Designing a nanobody against a DUF455 family protein

The target is a DUF455 family protein from an unclassified Bacteriovorax.

Target sequence: MSKFTPADSLDWSPFRLGTSLKPRPLNSIEGIVDRIRIAAFAERQAYYAFLEAARIFADDVSEDLIKAWKRIALEEAKHESWLLKRLVEINQDVAELPVGLGLYNSFCKCETAKEFTLYISDSEEKGRLAGLKFVEALQIRDPETAKIFSAIAFEEIDHISLAKKYF

Starting nanobody, numbered sequentially like the target: QVQLQESGGGLVQPGGSLRLSCIASGRTKSILLQGWFRQVPGKERTFVSGIILRLGIIYYVNSVKGRFTISRDRAKNTVYLQMNSLKPEDTAVYYCAALDYAGKKLYWGQGTQVTVSS

The predicted pose of the binder on its target:
């Protein structure tokens, strides 16, 4: 049924896989770290999902959409790298707590290019809103982390129009 | 519904300056952020600079830092891009974009041509 690569066949390092935990309170360094970890892992899952969609749906969509998915995958990888670098800068371990594969597994259930594009767009919108709330909460207390999340939001703005352009 | 109108493009020599304007109309109070993108023919549109309107947070891609300045006039619902020290690689169609907070919709202007050549 699904042609997506099974999650256990993919490289998820340096993340620790397991049962995802509720992020710790935002008024602590641990709460900041938890949200950076979750965001970075969401980027990795989207990275694989876009590359997989470009392969799986290659005969179903225009070459322009395939190129867009590959470009967006590279942006996800770049944004993940910013988030992982931030954890290193604040001497925190991304593998301290586990992360769950719920997002990637949900992408794997998409059967058509349209279903995938709509689903990942909705997922990105939720992530963007959460990230912008995080920016507001951290603007004074951790402005460097706030800068990273705002930059991600700016660079991912054109992802919003993808579904409408092609479907 | 948000409508965006760009202006201020043109032909300029290397090292010159231009100021782009983006006037927003319609449901402008629902705009979360505005930004500038640019597109070279045959390539995809790429981000240049943006501002989160309520927070005043500004971001520039590295290639324009120190040369471009984004700003806004709240009374006129206008966002500006001051482009100094222009280089031939800045030649592109520049698009204003706005993200609508309530609808999560992205609106685009029609674009304004910037050409940097001797």
């Amino acid at each position: 049924m699904s042609k997506f690569t099974p999650a256990d066949s993919l490289d998820w390092s340096p993340f620790r896989l397991g049962t995802s935990l509720k992020p710790r309170p935002l008024n602590s360094i641990e709460g900041i770290v938890d949200r950076i970890r979750i965001a970075a892992f969401a980027e990795r899952q989207a990275y694989y999902a876009f590359l997989e969609a470009a392969r799986i749906f290659a005969d179903d969509v225009s070459e322009d959409l395939i190129k867009a998915w590959k470009r967006i995958a590279l942006e996800e990888a770049k944004h993940e790298s910013w988030l992982l670098k931030r954890l290193v800068e604040i001497n925190q371990d991304v593998a301290e707590l586990p992360v769950g594969l719920g997002l990637y597994n949900s992408f794997c259930k998409c059967e058509t290019a349209k279903e995938f594009t709509l689903y990942i767009s909705d997922s990105e919108e939720k992530g963007r809103l959460a990230g912008l709330k995080f920016v507001e909460a951290l603007q004074i207390r951790d402005p460097e982390t706030a800068k990273i999340f705002s930059a991600i939001a700016f660079e991912e703005i054109d992802h919003i129009s993808l579904a409408k352009k092609y479907f | 519904q948000v409508q965006l109108q760009e202006s201020g493009g043109g032909l300029v020599q290397p090292g010159g300056s231009l100021r782009l304007s983006c006037i927003a109309s319609g449901r402008t109070k629902s705009i979360l952020l505005q930004g500038w993108f640019r597109q070279v023919p045959g390539k995809e549109r790429t981000f240049v600079s943006g501002i989160i309107l309520r927070l005043g947070i500004i971001y520039y891609v590295n290639s324009v830092k120190g040369r471009f300045t984004i700003s806004r006039d709240r009374a006129k619902n206008t966002v500006y891009l001051q482009m100094n020290s222009l280089k031939p690689e800045d030649t592109a169609v520049y698009y204003c974009a706005a993200l609508d907070y309530a609808g999560k919709k992205l609106y685009w202007g029609q674009g304004t041509q910037v050409t940097v050549s001797s």

All structures and binding effects here are a prediction model's estimates, not measurements.

Q: Is this binder improved by I52V and R54W, both in CDR2?

A: It appears not; predicted binding worsens sharply. In the parent sequence, I52 rests against target F154 and R54 forms a salt bridge with target E136. The variant cannot be placed reliably on the target. Valine is shorter and tryptophan uncharged, so either edit could be responsible.

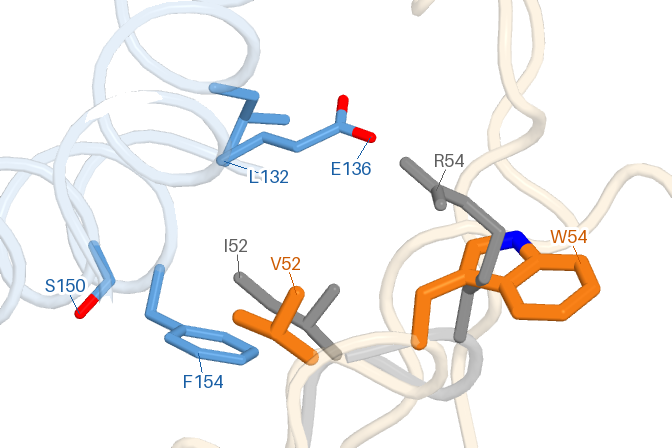
I52V and R54W near target L132, E136, S150 and F154, with old side chains gray, new ones orange and target residues blue. Here and below, any dashes link polar atoms that lie close in one sampled model; a bond that most other predictions lack is treated as absent in the text.

Q: Does the L99Q variant, in CDR3, represent an improvement in binding?

A: No; predicted binding is about the same, and the edit is dropped. L99 lies against target I157 and I160, whereas glutamine hydrogen-bonds to target E125 and R128. Binder K104 also loses contact with E125. The polar gains may roughly offset the lost packing.

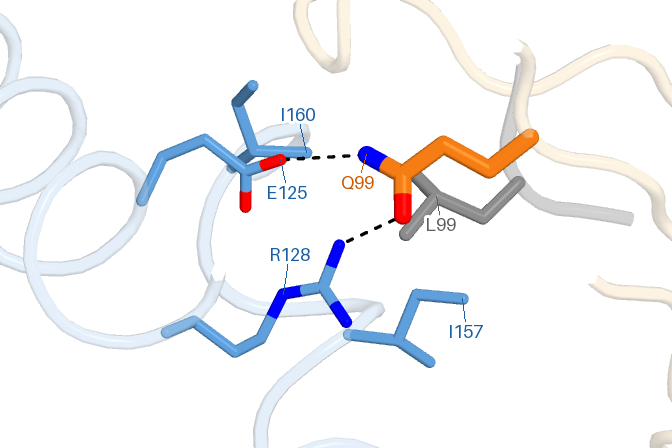
L99Q with target E125, R128, I157 and I160.

Q: Does Y101T, in CDR3, impair binding?

A: No; predicted binding is left intact, though without a gain the edit is not kept. The tyrosine has no consistent target contact and threonine only grazes target L129, so little seems to be at stake.

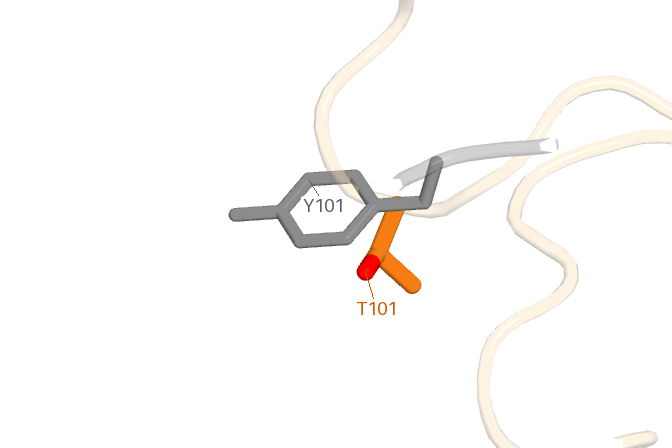
Y101T, with no target residue near enough to draw.

Q: Is I52D in CDR2 with L106P in CDR3 something I'd regret ordering?

A: No, predicted binding improves greatly, and this becomes the parent sequence. Both edits give up packing: D52 only brushes target F154, and P106 keeps target I160 but loses I157. The gains lie elsewhere. Binder L33 reaches target A153, binder L55 reaches target V135, and framework R45 forms a salt bridge with target D158. Binder K105 also no longer sits near the like-charged target K164. The binder may be seating better, but neither edit can be credited alone.

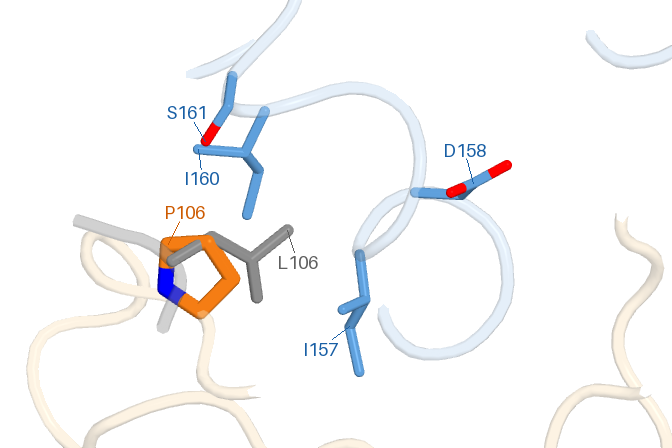
L106P with target I157, D158, I160 and S161.

Q: What happens to binding with L33N in CDR1 and Y59W in CDR2?

A: It likely goes down, so both are dropped. N33 keeps leucine's contact with target F154 but trades A153 for a hydrogen bond to S150. W59 retains tyrosine's contacts with target A151 and F154 and a hydrogen bond to E155. However, the binder shifts, pulling its L32 off target L132 and its L55 off target V135. These hydrophobic losses may outweigh the new contacts.

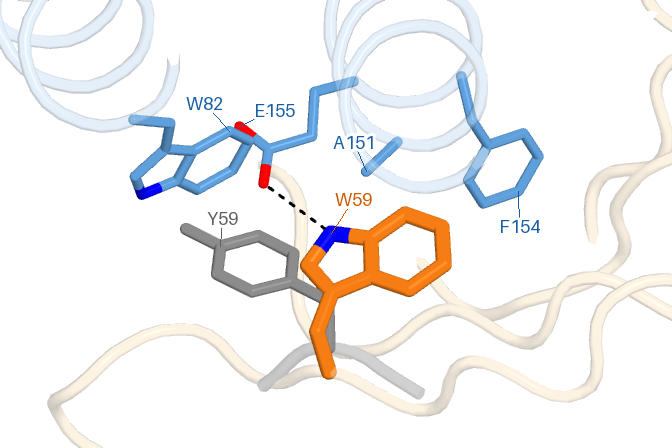
Y59W with target W82, A151, F154 and E155, the old binder overlaid on the new pose.

Q: Would L99Q strengthen the grip of the current parent sequence?

A: No, it weakens the predicted grip severely. L99 contacts target I157, and with glutamine no dependable binding arrangement emerges. The same edit was neutral earlier. Perhaps L99 matters more now that position 106 no longer covers I157.

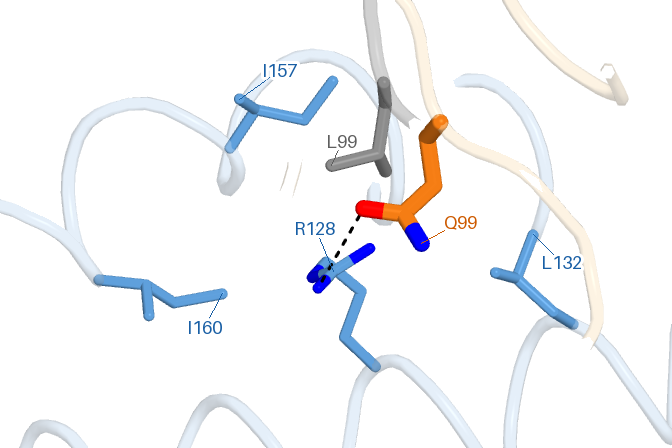
L99Q with target R128, L132, I157 and I160.

Q: Is this binder improved by L33I in CDR1 and G103Y in CDR3?

A: It appears not; predicted binding is far worse, with no convincing complex. In the parent sequence, L33 fits against target A153 and F154, and the G103 backbone hydrogen-bonds to target R128. Isoleucine branches closer to the backbone and tyrosine adds bulk, so either could spoil the fit.

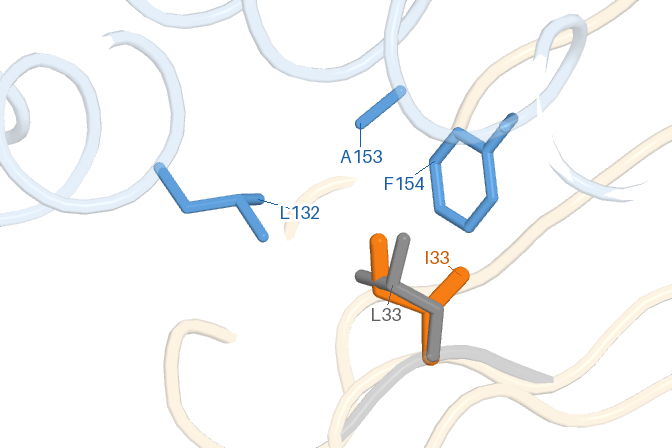
L33I with target L132, A153 and F154, the variant overlaid on the earlier pose.

Q: Does the R54K variant, in CDR2, represent an improvement?

A: No, it is a predicted regression. Lysine keeps the salt bridge to target E136, and binder I57 even gains target S150, so the contacts do not explain the loss. Arginine's broader charged group may pair better with the glutamate.

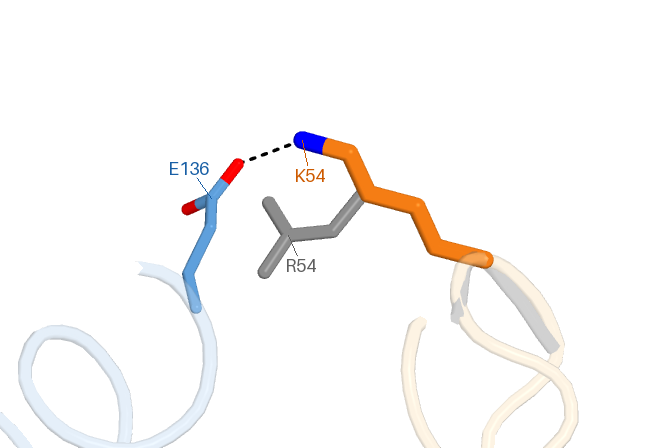
R54K with target E136.

Q: Does L32Y, in CDR1, impair binding?

A: Yes, predicted binding is badly impaired. Both leucine and tyrosine touch target L132, leaving the cause unclear. A larger, partly polar ring may suit this aliphatic spot poorly.

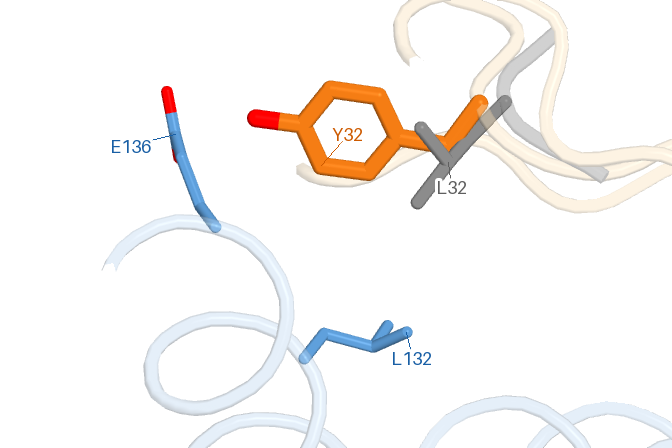
L32Y with target L132 and E136.

Q: Is I57G, in CDR2, something I'd regret ordering?

A: Probably; predicted binding gets much worse. Isoleucine leans on target K147, which glycine hardly reaches. The binder moves, separating its L32, L33 and F37 from target L132, A153 and D158, respectively, despite new contacts elsewhere. The isoleucine may help brace the binder in position.

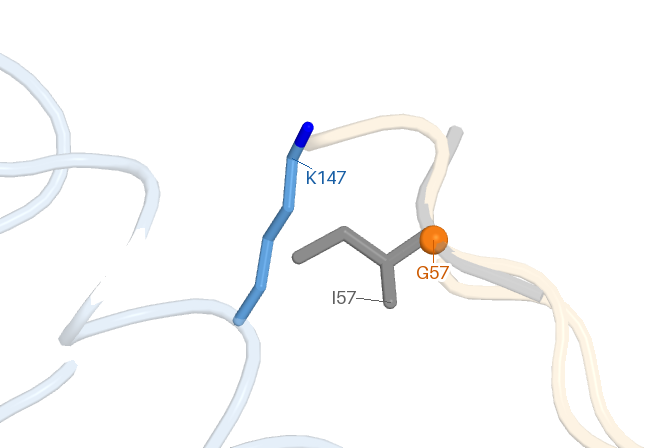
I57G with target K147, the old binder overlaid on the new pose.

Q: What happens to binding in the L33V variant, in CDR1?

A: It likely goes down steeply, and the model finds no trustworthy placement. This lone edit shows that being hydrophobic is not enough at position 33. Leucine's length and shape are probably needed to meet target A153 and F154.

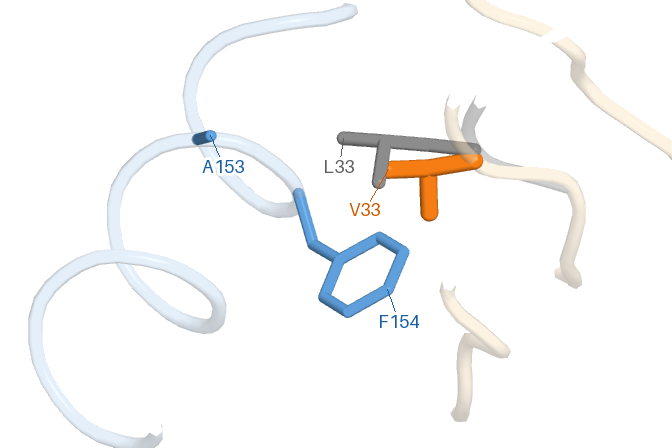
L33V with target A153 and F154, the variant overlaid on the earlier pose.

Q: Would L55N in CDR2 with G103S in CDR3 strengthen the grip?

A: No, the predicted grip is far weaker, and the binder's position becomes uncertain. L55 normally lies across target V135, E136 and Q139, while G103 offers its backbone to target R128. Asparagine removes hydrophobic surface and serine may restrict the loop, but their effects cannot be separated.

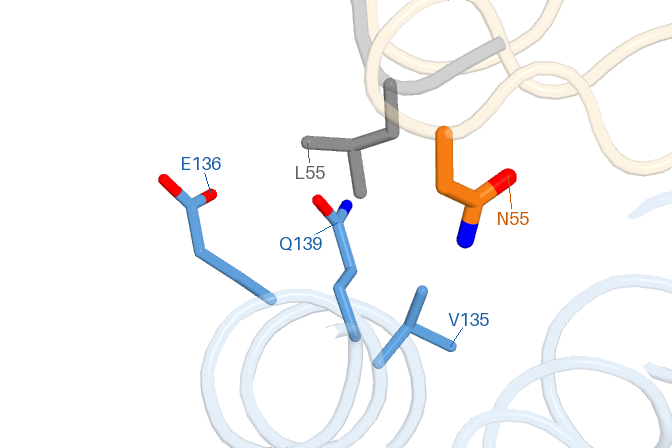
L55N with target V135, E136 and Q139.

Q: Is this binder improved by L99M, in CDR3?

A: It appears not; predicted binding falls drastically, leaving no reliable complex. Methionine is hydrophobic but, like glutamine, longer and more flexible than leucine. In this parent sequence, target I157 seems to need leucine's compact, branched shape.

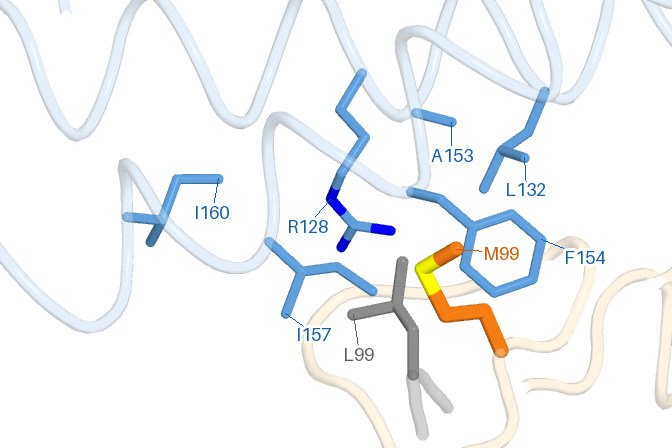
L99M with target R128, L132, A153, F154, I157 and I160.

Q: Does L33N in CDR1 with I57L in CDR2 represent an improvement?

A: No, it is a large predicted regression. N33 again swaps target A153 for a hydrogen bond to S150, while L57 keeps isoleucine's contact with target K147. The binder repositions, losing its L32 contact with target L132 and its E44 salt bridge with target R71. Both N33 variants shift, which casts suspicion on asparagine, although neither isolates it.

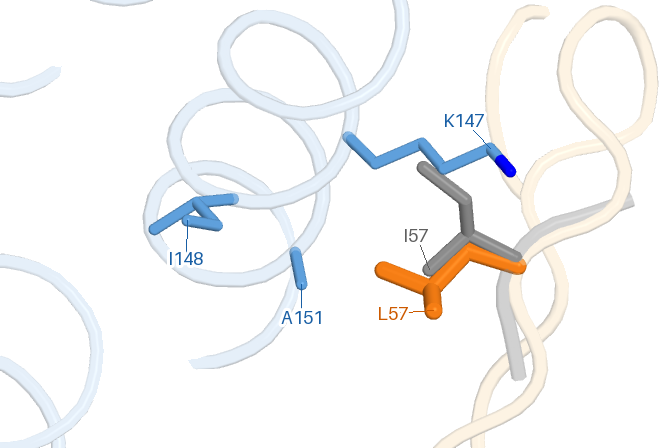
I57L with target K147, I148 and A151, the old binder overlaid on the new pose.

Q: Does Y101T, in CDR3, impair binding of the current parent sequence?

A: No, it improves predicted binding and is carried forward. Neither residue touches the target consistently, and the only new contact is between binder I57 and target S150. The benefit, absent in the starting design, may come indirectly through loop shape; the contacts do not settle it.

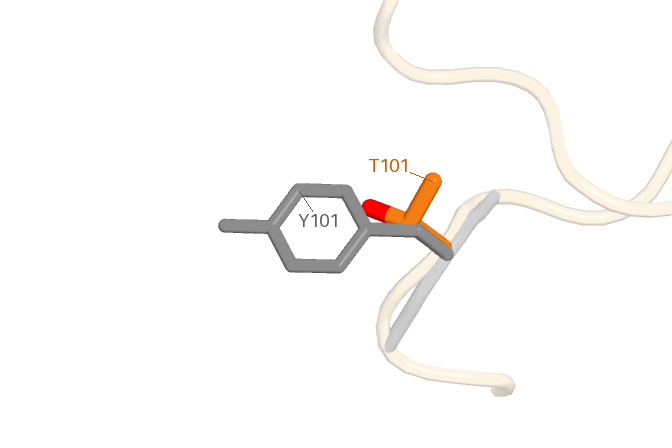
Y101T, with no target residue within drawing range.

Q: Is L99Q with K104R, both in CDR3, something I'd regret ordering?

A: Probably; predicted binding gets far worse, with no credible docking. In the parent sequence, L99 meets target I157 and K104 lies along target E125 and L129. L99Q alone was already damaging once D52 and P106 were present, so this says little about arginine at 104.

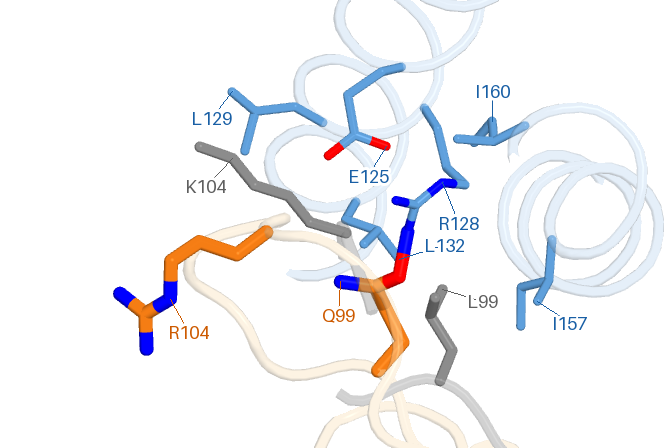
L99Q and K104R with target E125, R128, L129, L132, I157 and I160.

The best design carries I52D, Y101T and L106P. It has a confidently modelled interface and is predicted to bind far better than the start.

Final sequence: QVQLQESGGGLVQPGGSLRLSCIASGRTKSILLQGWFRQVPGKERTFVSGIDLRLGIIYYVNSVKGRFTISRDRAKNTVYLQMNSLKPEDTAVYYCAALDTAGKKPYWGQGTQVTVSS

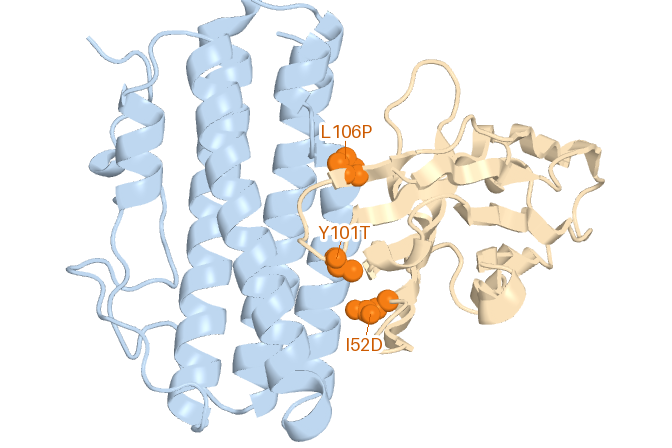
The final complex, target pale blue and binder pale orange, with side chains that differ from the start as orange spheres.

The predictions favor a binder that covers the target's helical patch around A153, F154 and I157 with closely fitted hydrophobic side chains. Leucines at binder positions 33 and 99 do this, alongside framework F37, F47 and W108, and Y59, which also hydrogen-bonds to target E155. Nearby, the favored residues are leucine at 32 for target L132 and isoleucine at 57 for target K147. Binder L55 against target V135 and G103 against target R128 are worth keeping, though neither was edited alone.

For charge pairing, the models favor arginine at 54 opposite target E136, and place R45 opposite target D158. They prefer D52 and P106 as a pair, with T101 added in that setting. They disfavor a tyrosine at 32, a glycine at 57, and even conservative swaps at 33, 54 and 99. New hydrogen bonds that come at the cost of hydrophobic fit bring no predicted gain here.